The target is the excinuclease ATPase subunit from Alteromonadales, possibly a single domain of it.

Target sequence: MAVLIFMGVCAFPVSAKDDVRSYLVDDILKTEQAKQILGDEISFYFGTQKHPKIVKTLSFIKTNKKTNAFNKTDLKACQWVFLSAMKQLKQMAINKGGNAVVNIKSNYKNNLTSSNSEFRCGAGVFIAGVALTGDVVKLK

Starting minibinder sequence: QMIAEIERQLRELPQAGPEGRRIYDEILAPVERLDPPRYRGMTRAERVRAVLRDEADAFDFDQ

Co-folded model of the target and the binder:
Amino acid sequence: MAVLIFMGVCAFPVSAKDDVRSYLVDDILKTEQAKQILGDEISFYFGTQKHPKIVKTLSFIKTNKKTNAFNKTDLKACQWVFLSAMKQLKQMAINKGGNAVVNIKSNYKNNLTSSNSEFRCGAGVFIAGVALTGDVVKLK
Amino acid sequence: QMIAEIERQLRELPQAGPEGRRIYDEILAPVERLDPPRYRGMTRAERVRAVLRDEADAFDFDQ
Repeated sequence: MAVLIFMGVCAFPVSAKDDVRSYLVDDILKTEQAKQILGDEISFYFGTQKHPKIVKTLSFIKTNKKTNAFNKTDLKACQWVFLSAMKQLKQMAINKGGNAVVNIKSNYKNNLTSSNSEFRCGAGVFIAGVALTGDVVKLK
Repeated sequence: QMIAEIERQLRELPQAGPEGRRIYDEILAPVERLDPPRYRGMTRAERVRAVLRDEADAFDFDQ
């Protein structure tokens, strides 16, 4: 019993750099750059954030984006790749005929986590990545 | 396109004078400290390329 628990906790070798951290969505989404890129055609709601009544549920969607993190801080790379993932959620929502994406969650390496204020990002030496899920809907 | 950009940066940064070389060495320090079995016997250049490929593969969820 104790040997199996100890092996499960202590037996993971260090391989490549892959610091998975949480970052605030508002630190990038409230910037003028993000507002210009995302526009206002699609509304976004993270986790259990309150939103208007759902008139129609259209599709569950997923996105997985990566970016060049070389010679960048983890924060800068993660903010950029998150914005890229949000842009893809917008495009998919438009294509599905929705006006919003609700229940947005992080799905980094298929580990689904919900937060109203944060996203998960993994940053290596060269590449950073963000994965998101959400529900495309029509809101009232 | 992203991999090619990173490979170009890896070639150019150490050529940008002493400050460029120092930044290059700082970026690669984590790579050189890695010692998983799959990197044993690799040169520094081979290890850097393997780490880059491993990171690129780690973000490909569509397999």

Every structure and binding outcome here comes from prediction, and none has been measured.

## Mutant 1: E55P and A58I

With E55P and A58I in place, the target is predicted to be engaged far worse than by the parent sequence, and no reliable complex emerges. Binder E55, in helix 3, hydrogen-bonds to the backbone of target V125, F126 and I127, whereas A58 only grazes target K109. Proline cannot make those bonds and distorts helices, so E55P is the likelier cause.

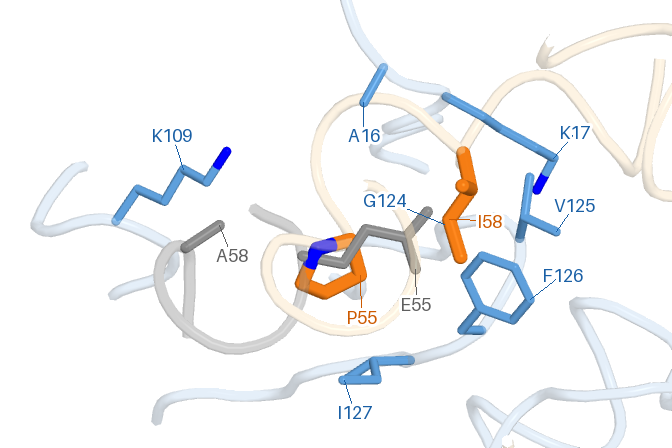
E55P and A58I, overlaid on the parent's pose near target K109 and G124 to I127, with old side chains gray, new ones orange and target residues blue. Dashes in these pictures mark polar contacts in a single prediction; some don't hold up in repeat predictions, and the text doesn't count them.

## Mutant 2: M2T and I6L

Relative to the parent sequence, M2T and I6L greatly weaken the predicted association, leaving no dependable pose. In helix 1, M2 lies across target K66, T67, N68 and I127, and I6 meets N68 and F126. The short, polar threonine probably cannot cover methionine's patch, though leucine may share the blame.

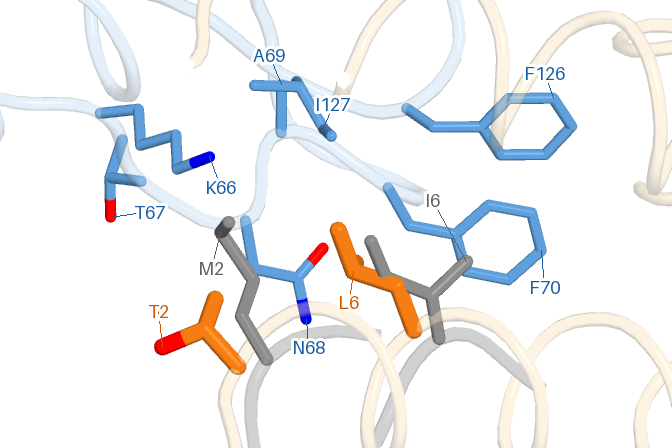
M2T and I6L, overlaid on the parent's pose near target K66 to F70, F126 and I127.

## Mutant 3: I6L and F61S

For the I6L/F61S mutant, the modelled interface binds worse. L6 keeps isoleucine's contacts and adds target F70. In the binder's tail, serine gives up the hold F61 had on target N64, K109 and A131, suggesting that this position needs bulk.

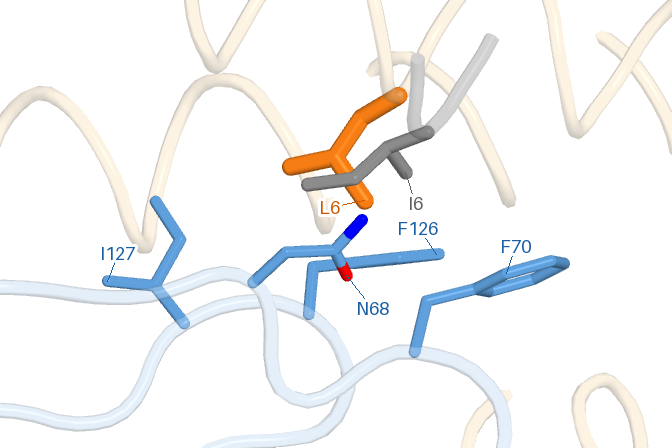
I6L beside target N68, F70, F126 and I127.

## Mutant 4: Q9E and A58R

With Q9E and A58R in place, predicted engagement improves, and this mutant becomes the parent sequence. Like glutamine, E9 hydrogen-bonds to target N68 and rests against F70. R58 reaches further than alanine but only brushes the target, including V14, S15 and K17. Binder P30, L34 and P36 gain contacts with target V14 or A16, which may help, but neither mutation can be credited alone.

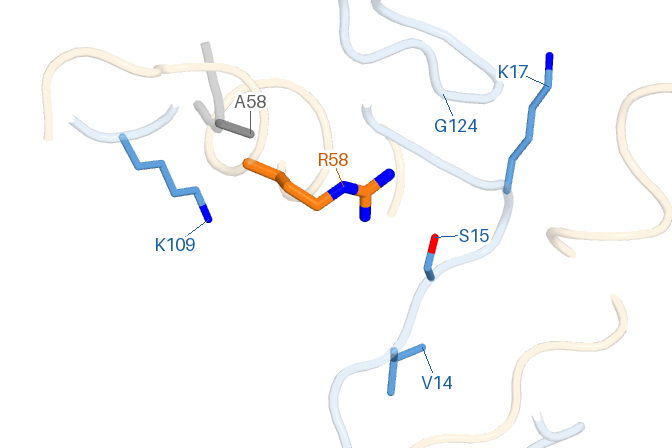
A58R near target V14, S15, K17, K109 and G124.

## Mutant 5: L28M and L52I

Relative to the parent sequence, L28M and L52I strengthen the predicted association, and both are carried forward. Position 28, in helix 2, still meets target F126, and position 52, in helix 3, still meets F126 and I127. These unchanged contacts do not explain the gain, though a closer hydrophobic fit around F126 is plausible.

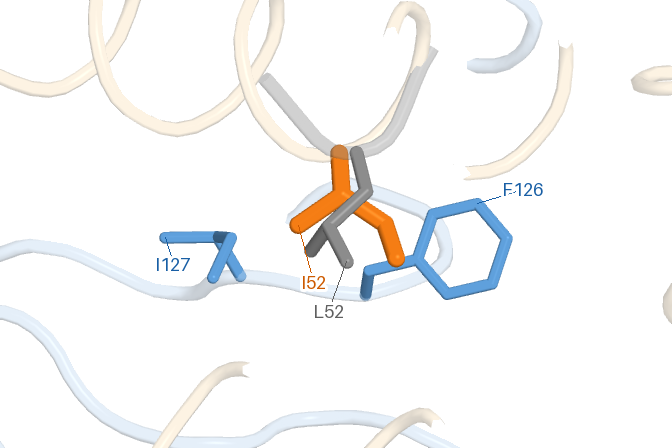
L52I beside target F126 and I127.

## Mutant 6: E9R and L13P

For the E9R/L13P mutant, predicted binding is much worse. R9 loses the hydrogen bond to target N68 and scarcely reaches F70, while P13 abandons leucine's contacts with F70 and N71. Binder M2 and E5 lose contacts too, as though helix 1 has shifted.

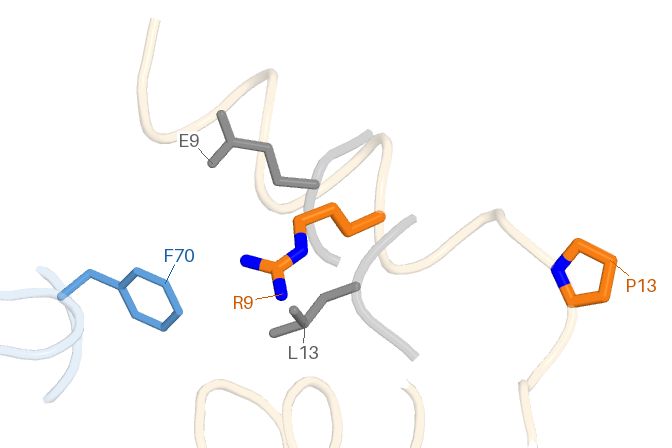
E9R and L13P near target F70, with the parent overlaid on the mutant's pose.

## Mutant 7: E5H and L34V

With E5H and L34V in place, the target is engaged less well in the model. Histidine fails to keep the hydrogen bond from binder E5 to target N68. In the loop after helix 2, valine appears too short to reach target S15 and A16 as L34 does. Either loss could account for the decline.

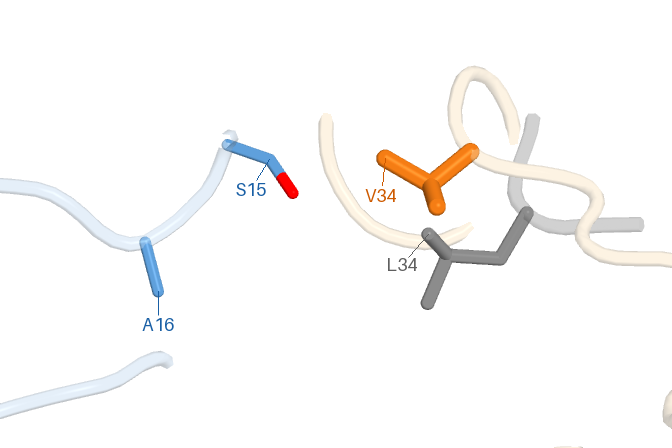
L34V near target S15 and A16.

## Mutant 8: E5L and D60S

Relative to the parent sequence, E5L and D60S sharply weaken the predicted association. Leucine's side chain cannot hydrogen-bond to target N68, and serine drops the bond from D60, in the tail, to target N64. Binder E9 also releases N68, so polar anchoring suffers at both ends of the binder.

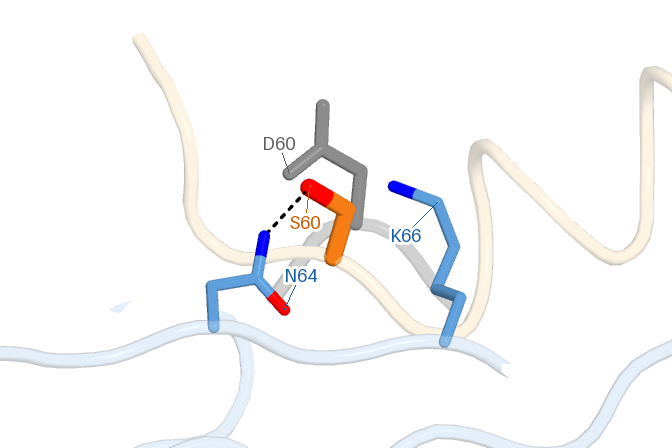
D60S near target N64 and K66.

## Mutant 9: M2S and R58D

For the M2S/R58D mutant, the interface is expected to bind far worse. S2 loses methionine's whole patch. In the current parent, R58 forms a salt bridge with target D18 and hydrogen-bonds to S15 and the K17 backbone. Aspartate instead puts negative charge near D18, and its new salt bridge to target K109 does not rescue the mutant.

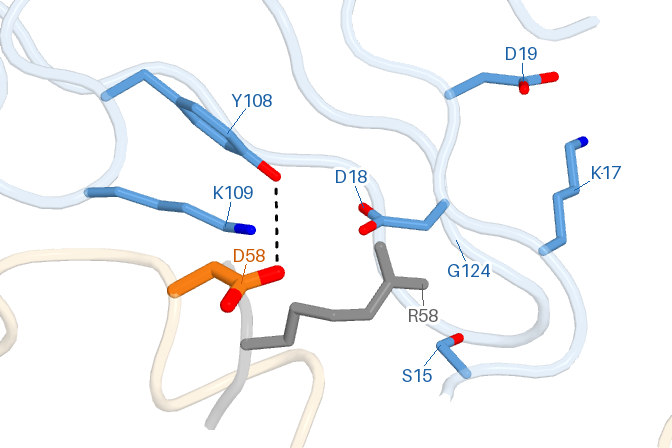
R58D among target S15, K17, D18, D19 and K109.

## Mutant 10: M28Q and D54Y

With M28Q and D54Y in place, predicted engagement falls far below that of the parent sequence. Glutamine is about as long as methionine but polar, and it loses contact with target F126. In helix 3, Y54 only skims target V14, which D54 contacts steadily. Extra bulk evidently does not guarantee extra contact.

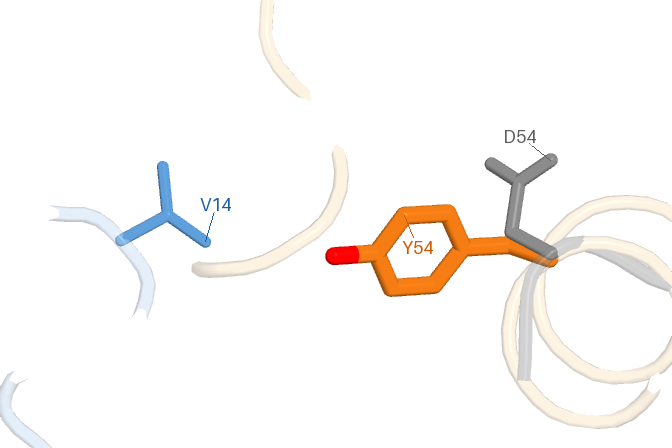
D54Y near target V14.

## Mutant 11: I6L and L10Y

Relative to the parent sequence, I6L and L10Y greatly weaken the modelled association. L6 trades target F126 for I127, while Y10 keeps leucine's contacts with F70 and F126. Binder M2 and E5 both lose target N68, suggesting that the larger ring, the altered branching or both displace helix 1.

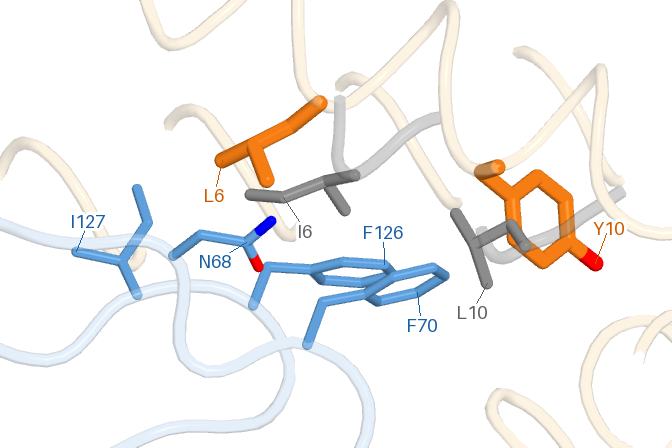
I6L and L10Y beside target N68, F70, F126 and I127.

## Mutant 12: M28S and A56V

For the M28S/A56V mutant, computed binding is much worse. Serine, like glutamine before it, fails to hold target F126, which hints that position 28 needs a hydrophobic side chain. V56 keeps alanine's contact with target K66 and adds I127, but its branching may crowd this part of helix 3.

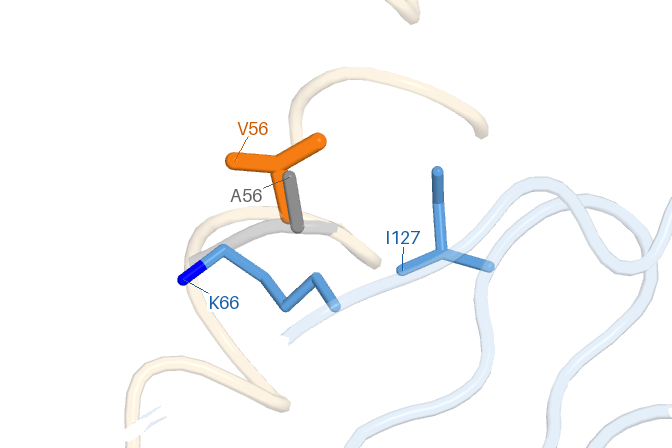
A56V beside target K66 and I127.

## Mutant 13: Y39Q and F59W

With Y39Q and F59W in place, the target is predicted to be engaged far worse. Q39 loses only a marginal loop contact with target V14. F59 lies over target G122 to G124 and I127, and tryptophan extends to K66, A128 and G129 while hydrogen-bonding to the I127 backbone. Yet binder L10 loses target F126 and E5 loosens against N68, so the larger ring may gain locally at the expense of helix 1.

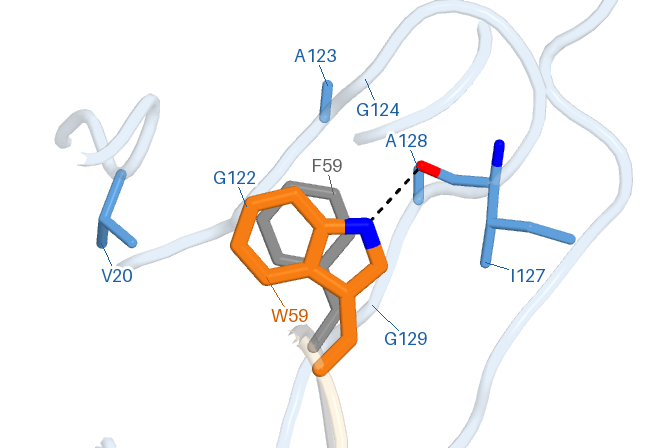
F59W beside target G122 to G124 and I127 to G129.

## Mutant 14: P36L and V51A

Relative to the parent sequence, P36L and V51A strengthen the predicted association, and this mutant becomes the new parent. L36 retains proline's contact with target V14, while A51 largely withdraws from F126 and binder I6 gains target I127. A more flexible loop or less crowding around F126 might help, but the contacts give no clear answer.

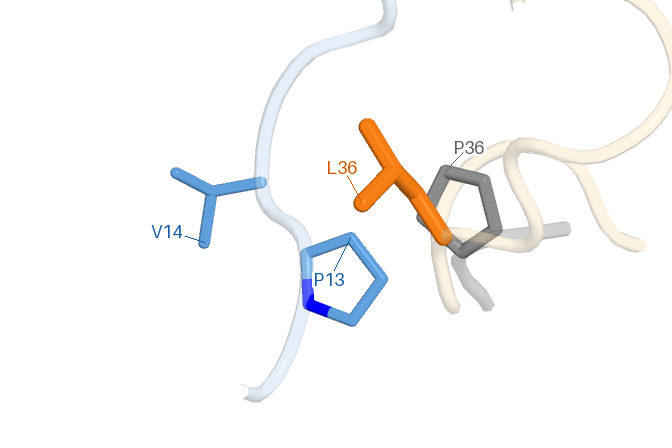
P36L beside target P13 and V14.

## Mutant 15: M2I and F61M

For the M2I/F61M mutant, predicted binding is about the same, and the parent sequence is kept. I2 holds target K66, T67 and N68 but loses I127. M61 preserves the backbone hydrogen bond to target N64 and the contacts with Y108 and V130, and it gives up A131 while reaching V20, C121, G122 and G129. Both positions seem to tolerate another sizeable hydrophobic residue, unless opposite effects cancel.

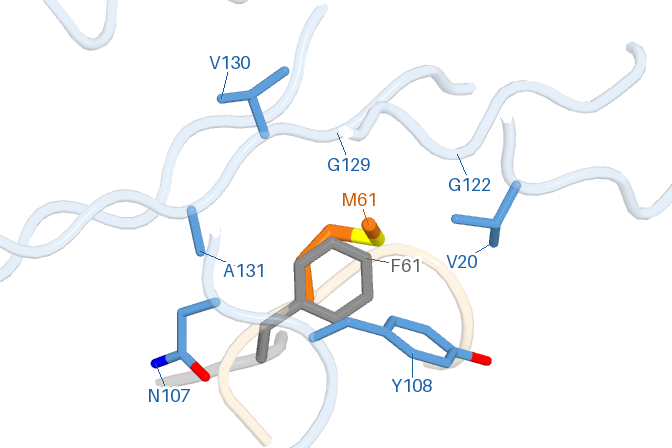
F61M among target V20, Y108, G122 and G129 to A131.

## Mutant 16: I6E and E9F

With I6E and E9F in place, predicted engagement is far poorer, and no trustworthy pose is found. Glutamate introduces charge where I6 meets the hydrophobic target residues F126 and I127. Phenylalanine removes the group with which E9 hydrogen-bonds to target N68. Both probably mismatch their surroundings.

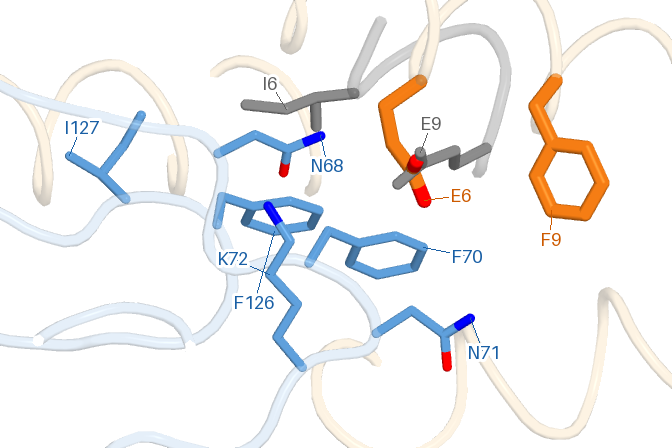
I6E and E9F near target N68, F70, F126 and I127.

## Mutant 17: L10Y and I27F

Relative to the parent sequence, L10Y and I27F severely weaken the predicted association. Y10 keeps target F70 but loses F126, and F27, in helix 2, keeps F70 but trades N71 for V125. Binder V31 also loses target V125 and F126, so the added rings may overfill the space around F70.

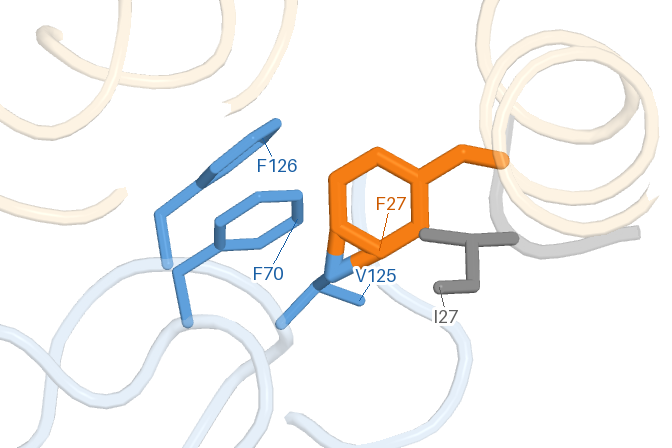
I27F beside target F70, V125 and F126, with the parent overlaid on the mutant's pose.

## What this target wants from a binder

The best design is mutant 14, which carries Q9E, L28M, P36L, V51A, L52I and A58R. Its interface is modelled with confidence, and it is predicted to bind far better than the starting sequence.

Final sequence: QMIAEIERELRELPQAGPEGRRIYDEIMAPVERLDLPRYRGMTRAERVRAAIRDEADRFDFDQ

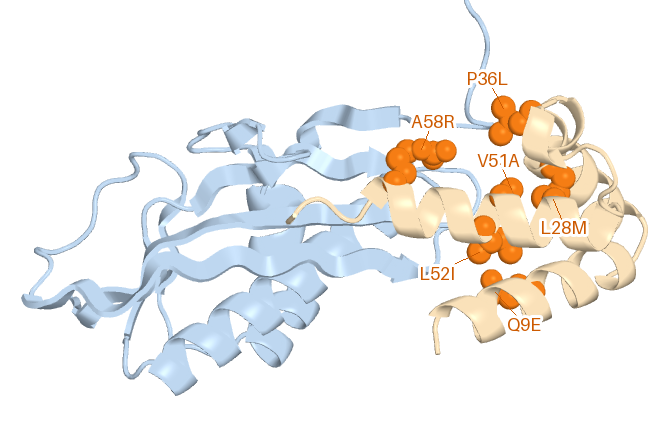
The final complex, with the target pale blue, the binder pale orange and side chains that differ from the start as orange spheres.

Because the mutations come in pairs, preferences at single positions remain inferences. The predictions favor aliphatic side chains around target F70 and F126, supplied by binder I6, L10, L13, I27, M28, V31 and I52, with room for a small alanine at 51. They also favor methionine or isoleucine at binder position 2, leucines at 34 and 36 against target P13 to A16, phenylalanine at 59, and phenylalanine or methionine at 61.

Among polar contacts, the models favor binder E5 and E9 bonding to target N68, E55 gripping the target backbone from V125 to I127, and R58 pairing with target D18. They disfavor proline at binder positions 13 and 55, polar residues at 2, 6, 28 and 61, and negative charge at 58. Every mutant with leucine at 6, or with a larger ring at 10, 27, 54 or 59, is also predicted to bind worse, so a matched shape appears to matter more than added bulk.